Scientist: The target is the regulatory protein RecX from Chthonomonas: MDEERLKTARAIALRALARSACSQAQIERRLAKHGCPDDIIAQVIEELKARGWLDDARFAQDWVADRADRKRYGRRRLVEELKARGLTQDLLETTLPPLDPEAELQRARAAVARRWPPGSLAHLEGEALLAEKRRCAAFLARRGFDNTIIKKVLEELTSK

The starting binder is a nanobody: QVQLQESGGGLVQAGGSLRLTCALSERTFGGYILGWFRQPPGKEREFVASLIWGVGYAHYTDSVKGRFTISRDNAENTLYLQMNSLKTEDTAVYYCAAQIIYRGFTLDDVKYWGQGTQVTVSS

This is the structural model for those sequences.
């Protein structure tokens, strides 16, 4: 067993963690990129998990809890961000709380409140109305809100 | 509740040294990153240095490498920032910060902040 390889792999992993949060997959990829053998990678991963320095399930829970309200993002965008960091769909399905449609709708309302307050489209007709509805829908879609939520918000904006 | 208290700031001539101290309220920081941010006059808060508490591994922003040293004392439950070869650009309010390792340590990620200590470097 090469103790020098293990020491090098630990240093690479610690450097990554000191810079930013990392998923298990991100650490594994970085170690593989530096030529670390699979058994060394597995050992480093187990060491990090044993210390509590790597915890994909808790990271996912904290990511959603922290960013949903602060960034006013829909669940879909937050899940896509976590998948881009290497978390699996199966982990996210078993770890994240069920979607709360009422809370999601309130976040969507808050996201558009500055530019599109309730009732703000009630006086528009024709092409002007369609253009603003498209802009608001596109804004909400980019933030990760689903079509059901978007439709409810648009109805509220056009009501008196 | 994690509480952080900075001390050691003050006025110093360019080229001089200061040591900042951050007293920690909790004793179990083995799963944390601790570090220092600073806010220069009229600018946004920026990262300076961090340390993985459990092993003492440090990371620095480029502008302070070789001049600043972050360290900790487990027995005294204290984080330090030794600042040498100070420049007028180092003038800022310095903040001690803490966060759980797996949650990250960017300005957007940090949960626990100290009150800040003023460092002023005169020419």
């Amino acid at each position: 067993m090469d103790e020098e390889r293990l020491k090098t792999a630990r240093a690479i992993a610690l450097r990554a963690l000191a810079r930013s949060a990392c998923s298990q997959a991100q650490i594994e990829r970085r170690l593989a990129k530096h030529g670390c053998p699979d058994d060394i990678i597995a050992q480093v991963i187990e060491e990090l998990k044993a210390r509590g320095w790597l915890d994909d399930a808790r990271f996912a829970q904290d990511w959603v809890a922290d960013r949903a309200d602060r960034k006013r993002y829909g669940r879909r965008r937050l899940v896509e961000e976590l998948k881009a960091r290497g978390l699996t769909q199966d982990l996210l399905e078993t770890t994240l709380p069920p979607l709360d449609p009422e809370a999601e709708l309130q976040r969507a309302r808050a996201a558009v409140a500055r530019r599109w307050p309730p009732g703000s489209l009630a006086h528009l007709e024709g092409e002007a109305l369609l253009a603003e509805k498209r802009r608001c829908a596109a804004f909400l879609a980019r933030r990760g809100f689903d079509n059901t939520i978007i439709k409810k918000v648009l109805e509220e904006l056009t009501s008196k | 509740q994690v509480q952080l208290q900075e001390s050691g700031g003050g006025l110093v001539q360019a080229g001089g040294s200061l040591r900042l101290t951050c007293a920690l309220s909790e004793r179990t920081f083995g799963g944390y990153i601790l570090g220092w941010f600073r806010q220069p006059p009229g600018k946004e808060r920026e990262f300076v240095a961090s340390l993985i508490w459990g092993v003492g591994y440090a990371h620095y922003t480029d502008s302070v490498k070789g001049r600043f040293t972050i360290s900790r004392d487990n027995a005294e439950n204290t984080l330090y920032l030794q600042m040498n070869s100070l420049k007028t650009e180092d003038t800022a309010v310095y903040y001690c910060a803490a966060q759980i390792i797996y949650r990250g340590f960017t300005l957007d990620d940090v949960k626990y902040w100290g009150q800040g200590t003023q460092v002023t470097v005169s020419s």

All structures and outcomes here are computational predictions, and none comes from an experiment.

Numbering each chain sequentially, what does the binder replacement V55P in CDR2 do?

Colleague: It is expected to reduce affinity. Val55 rests against the target's Trp53, whereas the proline variant has no reliable pose. Proline may restrict the loop unfavorably. Only improvements are carried forward, so the starting design remains the reference.

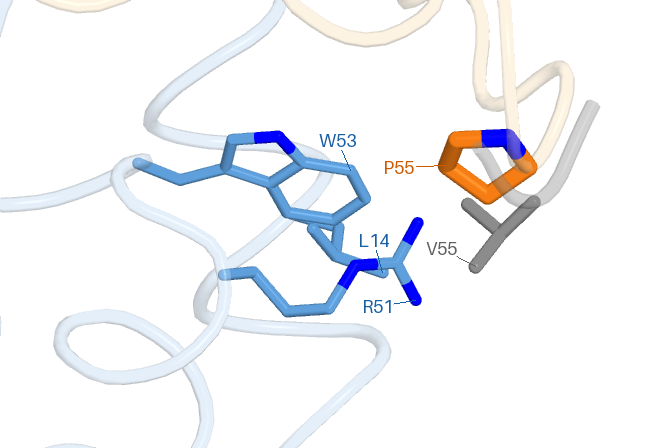
V55P near target Leu14, Arg51 and Trp53, with the old side chain gray, the new one orange and target residues blue. Here and below, any dashes link polar atoms that lie close in one sampled model; the text follows the consensus of the predictions, so the two can differ.

Scientist: What about I101T+G104N in CDR3?

Colleague: That variant is far inferior by the score. Ile101 lies against target Leu17 and Trp53, while Gly104 grazes Ser20 and Ala21. No dependable pose emerges afterward. Losing hydrophobic bulk could matter, but so could losing glycine's flexibility.

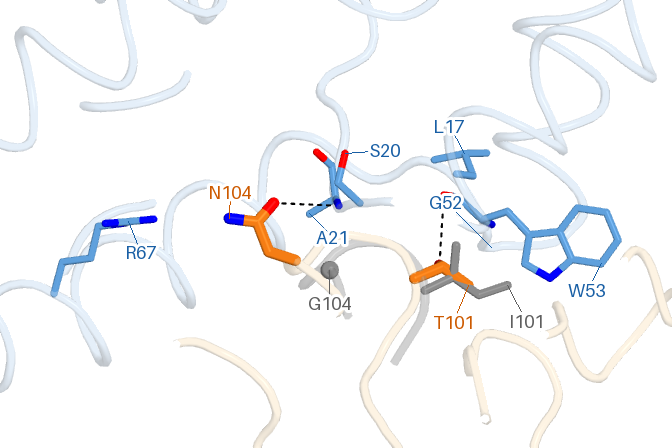
I101T+G104N with target Leu17, Ser20, Ala21 and Trp53.

Scientist: And G54N+Y57H in CDR2?

Colleague: A weaker binder is expected. Gly54 skims the target's Trp53, and Tyr57 covers Leu14, Arg15 and Ala18 on a target helix. The variant cannot be placed confidently, so the contacts don't show which replacement is responsible.

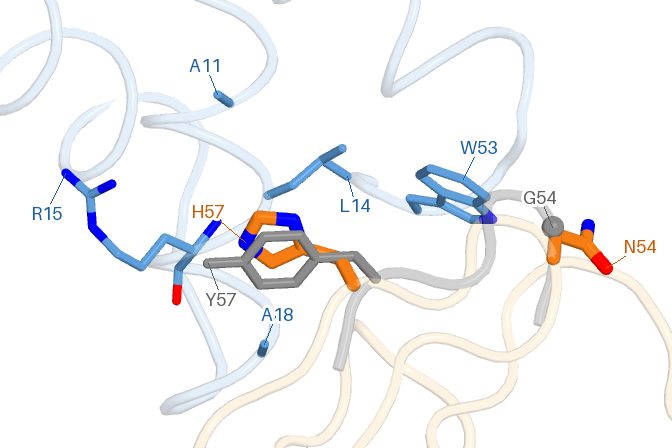
G54N+Y57H with target Leu14, Arg15, Ala18 and Trp53.

Scientist: How does G31N in CDR1 fare?

Colleague: It is expected to enhance affinity and becomes the reference. Gly31 only brushes target Trp53, while Asn31 also reaches Arg51 and Gly52. A modest polar side chain may suit this edge of the interface, though such light contacts explain little.

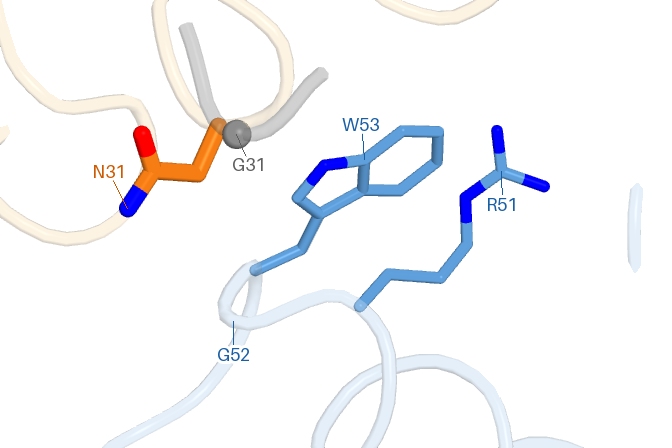
G31N beside target Arg51, Gly52 and Trp53.

Scientist: What happens with Y102F in CDR3?

Colleague: By the score, it is inferior. Tyr102 sits against target Asp55, Arg58 and Phe59, but phenylalanine keeps only Arg58. Binder Tyr57 also loses target Ala18, although Asn31 gains a hydrogen bond to target Trp53. Since only a hydroxyl is removed, that group probably helps seat the ring in these partly polar surroundings.

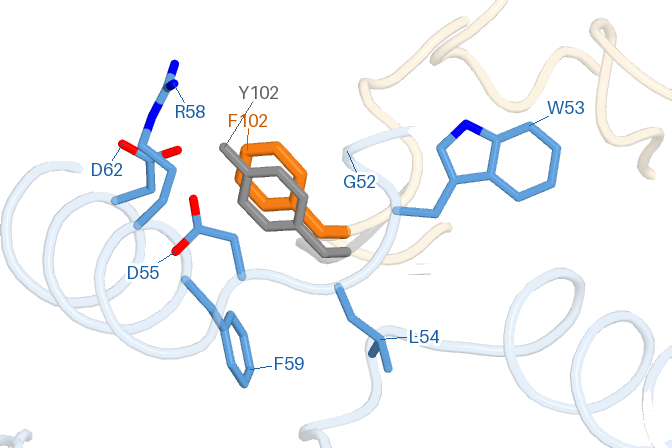
Y102F among target Asp55, Arg58, Phe59 and Asp62.

Scientist: And Y102E+R103K?

Colleague: The pair is expected to reduce affinity sharply. The reference has Tyr102 on that same patch and Arg103 against target Asp62, while the variant lacks a credible pose. Glutamate removes the ring and may be repelled by the target's aspartates, but its effect cannot be separated from the lysine's.

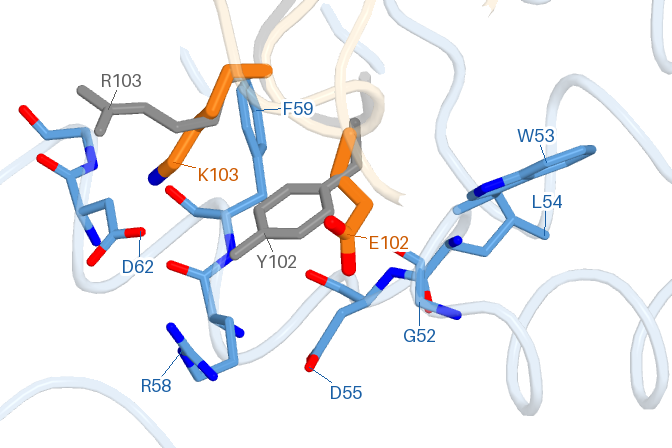
Y102E+R103K laid onto the reference pose, with target Asp55, Arg58, Phe59 and Asp62.

Scientist: What does H59Y do in CDR2?

Colleague: It is superior by the score, so it joins G31N in the reference. His59 contacts only target Arg19, whereas tyrosine spans Arg15, Ala18 and Arg19 and hydrogen-bonds to Arg19. The larger ring plausibly covers this helix better. Elsewhere, binder Tyr102 gains a hydrogen bond to target Asp62, though binder Lys65 approaches the similarly charged Arg15.

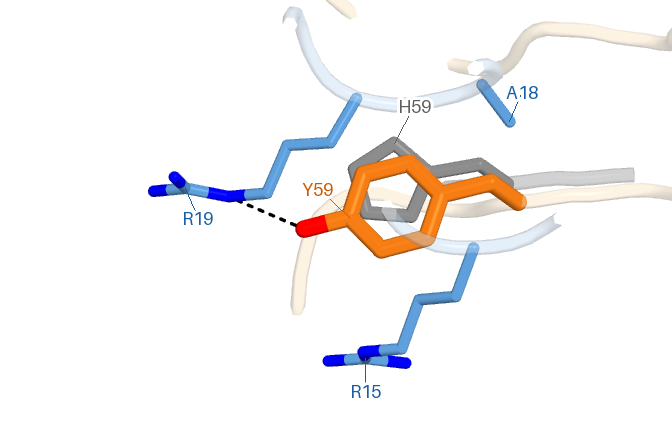
H59Y beside target Arg15, Ala18 and Arg19.

Scientist: How about Y59I+Y102E?

Colleague: This is expected to be a weaker binder. The nanobody adopts a different pose, with Ile59 against target Lys133 and Arg134, and Glu102 in a salt bridge with target Arg142. Both tyrosines' former contacts disappear, suggesting that one or both rings help hold the original site.

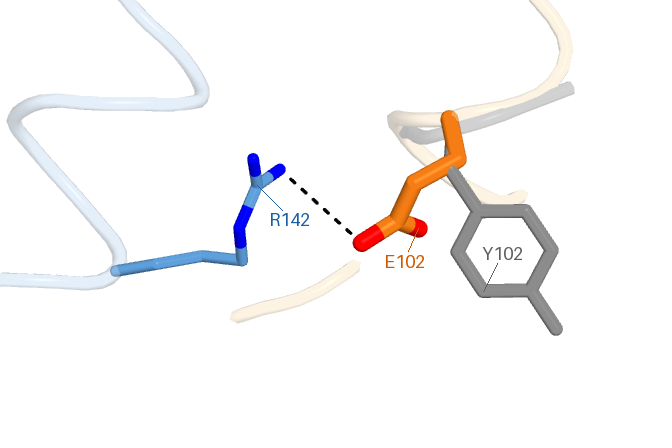
Y102E with target Arg142, the old binder laid onto the new pose.

Scientist: What of Y57M+D108E, in CDR2 and CDR3?

Colleague: It is inferior by the score. Met57 keeps target Leu14 and reaches Ala11, but gives up Arg15 and Ala18. Binder Asp108 has salt bridges to target Arg67 and Lys71 and a backbone hydrogen bond to Arg67, while Glu108 merely grazes Arg67. Either loss might outweigh the new polar contacts from binder Asn31 and Arg103.

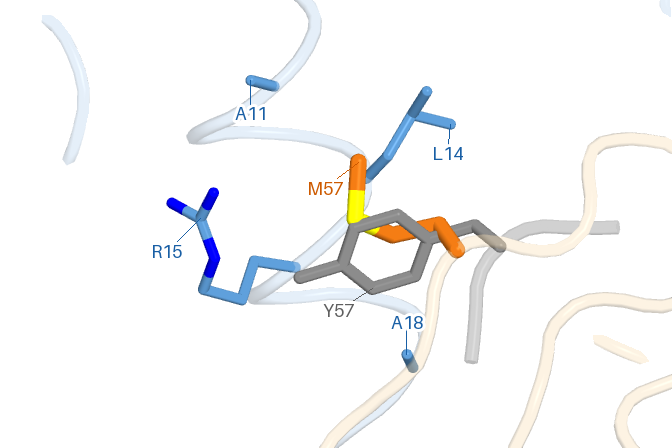
Y57M with target Ala11, Leu14, Arg15 and Ala18.

Scientist: And Y57K+Y59L?

Colleague: A much weaker binder is expected. Lys57 loses the tyrosine's packing and puts a positive charge near target Arg15. Leu59 keeps target Ala18 and Arg19, but loses Arg15 and the hydrogen bond. Repulsion and poorer coverage of the helix may both contribute.

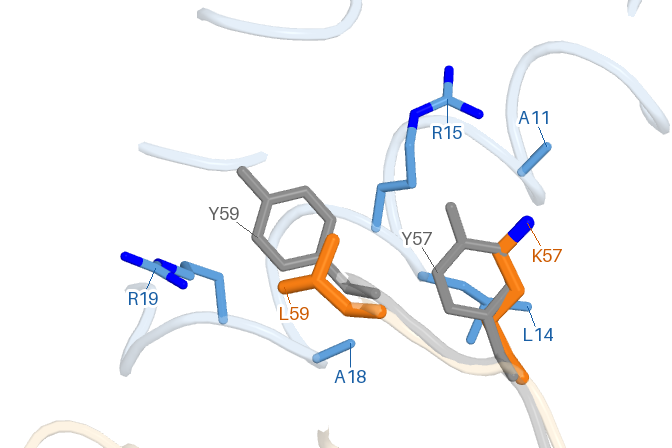
Y57K+Y59L along target Leu14, Arg15, Ala18 and Arg19.

Scientist: How does Y59N+D108E compare?

Colleague: It is far inferior by the score. Asn59 still touches and hydrogen-bonds to target Arg19 but no longer covers Arg15 or Ala18. Glu108 retains the salt bridges to target Arg67 and Lys71, with the backbone hydrogen bond moving to Arg70. That points toward the missing ring, although neither replacement is isolated.

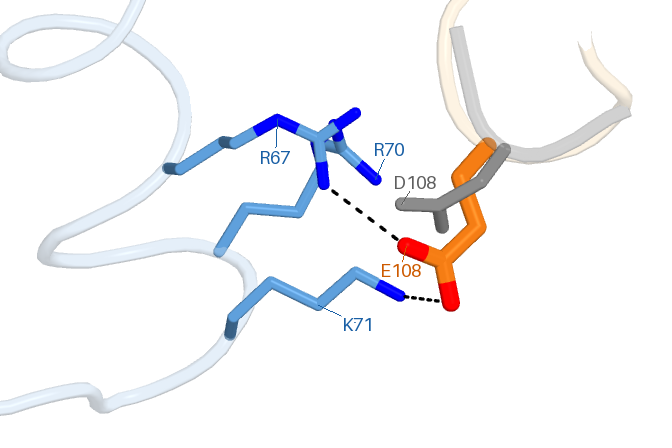
D108E with target Arg67, Arg70 and Lys71.

Scientist: What does V55P do in the present reference?

Colleague: Here it is expected to reduce affinity greatly. Proline touches target Leu14 and Trp53, just as valine does. The losses lie elsewhere: binder Ile52 leaves target Trp53, Tyr57 leaves target Ala18, and Asp108 loses its backbone hydrogen bond to target Arg67. Proline's constrained backbone may unsettle the surrounding fit.

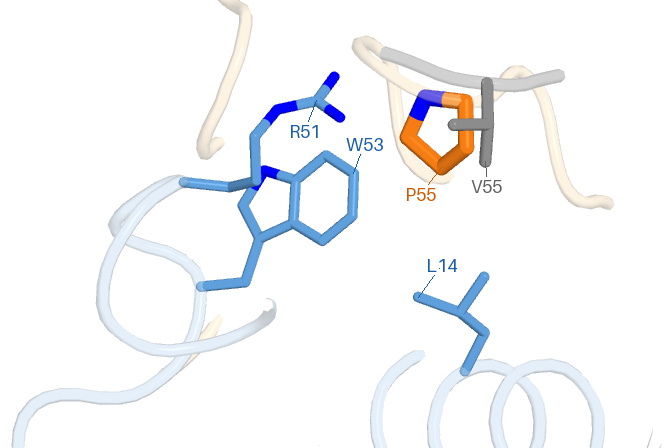
V55P with target Leu14, Arg51 and Trp53.

Scientist: And Y57F+Y59H?

Colleague: That combination is inferior by the score. Phe57 preserves the contacts with target Leu14, Arg15 and Ala18, while His59 loses Arg15 and the hydrogen bond to target Arg19. Undoing the earlier gain from H59Y is the likelier cause.

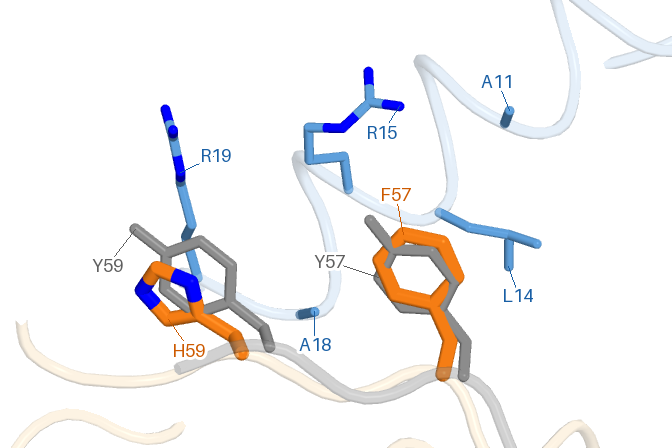
Y57F+Y59H along target Leu14, Arg15, Ala18 and Arg19.

Scientist: What about N31Y in CDR1?

Colleague: It is expected to be a far weaker binder. Asn31 lightly touches target Arg51, Gly52 and Trp53, and with tyrosine no trustworthy pose appears. There may be too little room for a ring.

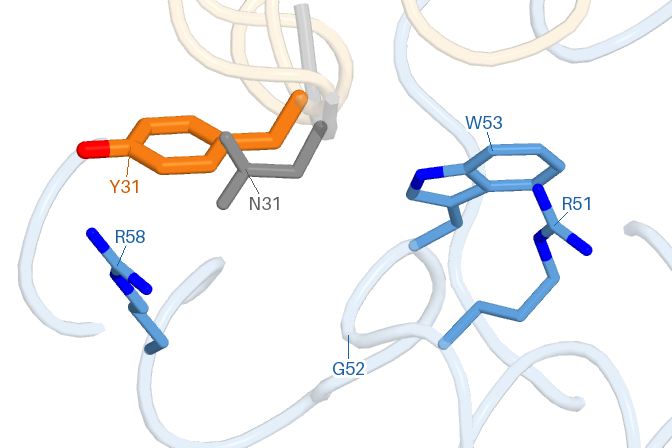
N31Y near target Arg51, Gly52, Trp53 and Arg58.

Scientist: How does Y57F+D109N, in CDR2 and CDR3, fare?

Colleague: Together they are expected to enhance affinity, and both enter the reference. Phe57 still covers target Leu14, Arg15 and Ala18, suggesting the hydroxyl is dispensable. Asn109 gives up aspartate's salt bridges to target Arg67 and Arg85 and makes no lasting contact. Binder Asn31 gains a hydrogen bond to target Trp53, and Arg103 a salt bridge to target Asp62, while Tyr59 loses its hydrogen bond to target Arg19. These mixed changes don't clearly explain the gain, and neither replacement can take sole credit.

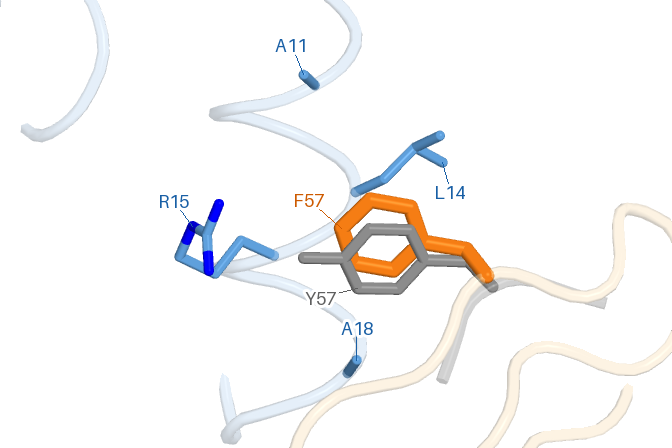
Y57F with target Ala11, Leu14, Arg15 and Ala18.

Scientist: And V55P+G104E?

Colleague: The variant is inferior by the score. Pro55 touches target Leu14 as well as Trp53, and Glu104 hydrogen-bonds to target Ser20, which glycine only skims. Among other shifts, binder Asn31 loses its bond to Trp53, Phe57 leaves target Ala18, and Ile101 leaves target Leu17. This fits proline's earlier behavior, though glutamate may contribute.

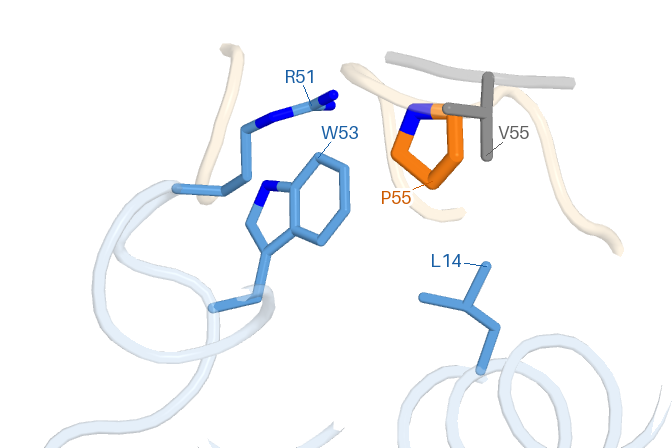
V55P beside target Leu14, Arg51 and Trp53.

Scientist: What does Y59E do?

Colleague: It is expected to reduce affinity substantially. Glutamate keeps the contacts with target Arg15, Ala18 and Arg19 and adds salt bridges to both arginines, so local contacts don't explain the result. Burying a charge in place of a ring may cost more than the bridges return. Binder Tyr102 also loses target Leu54 and Asp55.

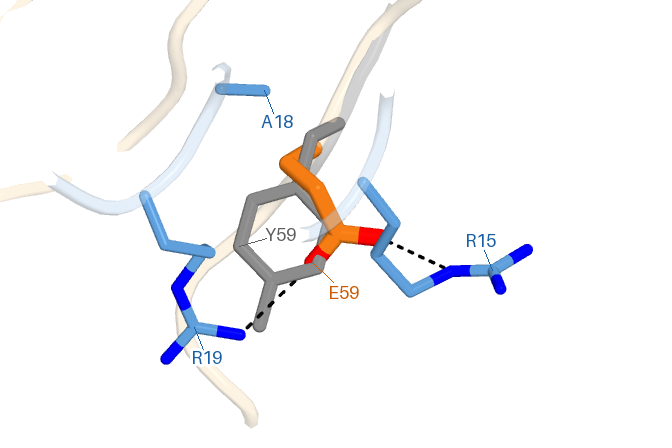
Y59E beside target Arg15, Ala18 and Arg19.

Scientist: And N31W+N109Q?

Colleague: A much weaker binder is expected. In the reference, Asn31 hydrogen-bonds to target Trp53 and Asn109 has no stable partner on the target. The variant's pose is uncertain. Crowding by tryptophan would agree with N31Y, although glutamine's part is unresolved.

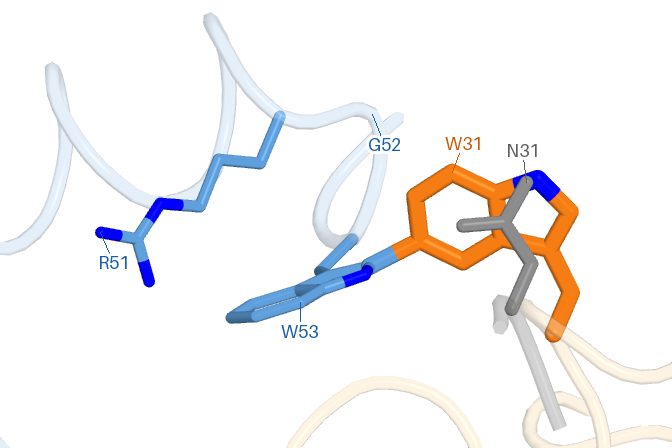
N31W near target Arg51, Gly52 and Trp53.

Scientist: Which design is best overall?

Colleague: G31N+Y57F+H59Y+D109N is far superior to the start by the score, with moderate confidence in its predicted interface. Its sequence is: QVQLQESGGGLVQAGGSLRLTCALSERTFGNYILGWFRQPPGKEREFVASLIWGVGFAYYTDSVKGRFTISRDNAENTLYLQMNSLKTEDTAVYYCAAQIIYRGFTLDNVKYWGQGTQVTVSS

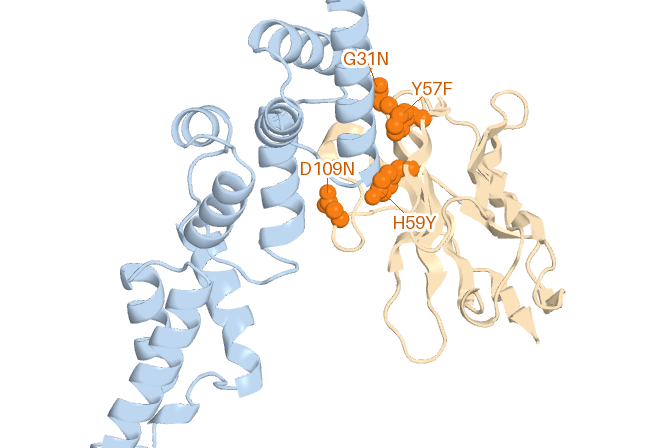
The final complex, with the target pale blue, the binder pale orange and side chains that differ from the start as orange spheres.

Scientist: What does this target want from a binder?

Colleague: The predictions favor aromatic rings at binder positions 57 and 59, with phenylalanine and tyrosine covering the target helix at Leu14, Arg15, Ala18 and Arg19. Hydrophobic Ile52, Val55 and Ile101 of the binder gather around target Trp53, which also hydrogen-bonds with the binder's Gly30 backbone and small, polar Asn31. In CDR3, the favored design keeps Tyr102, hydroxyl included, against target Asp55, Arg58, Phe59 and Asp62, and positively charged Arg103 paired with target Asp62 and Asp66.

The predictions disfavor proline at binder position 55, bulky rings at 31, phenylalanine at 102 and glutamate at 59. Every variant that puts a nonaromatic side chain at 57, 59 or 102 fares worse, though most carry a second replacement. Salt bridges alone are a poor guide: those of binder Asp109 can be given up, while new ones at position 59 do not make up for the tyrosine.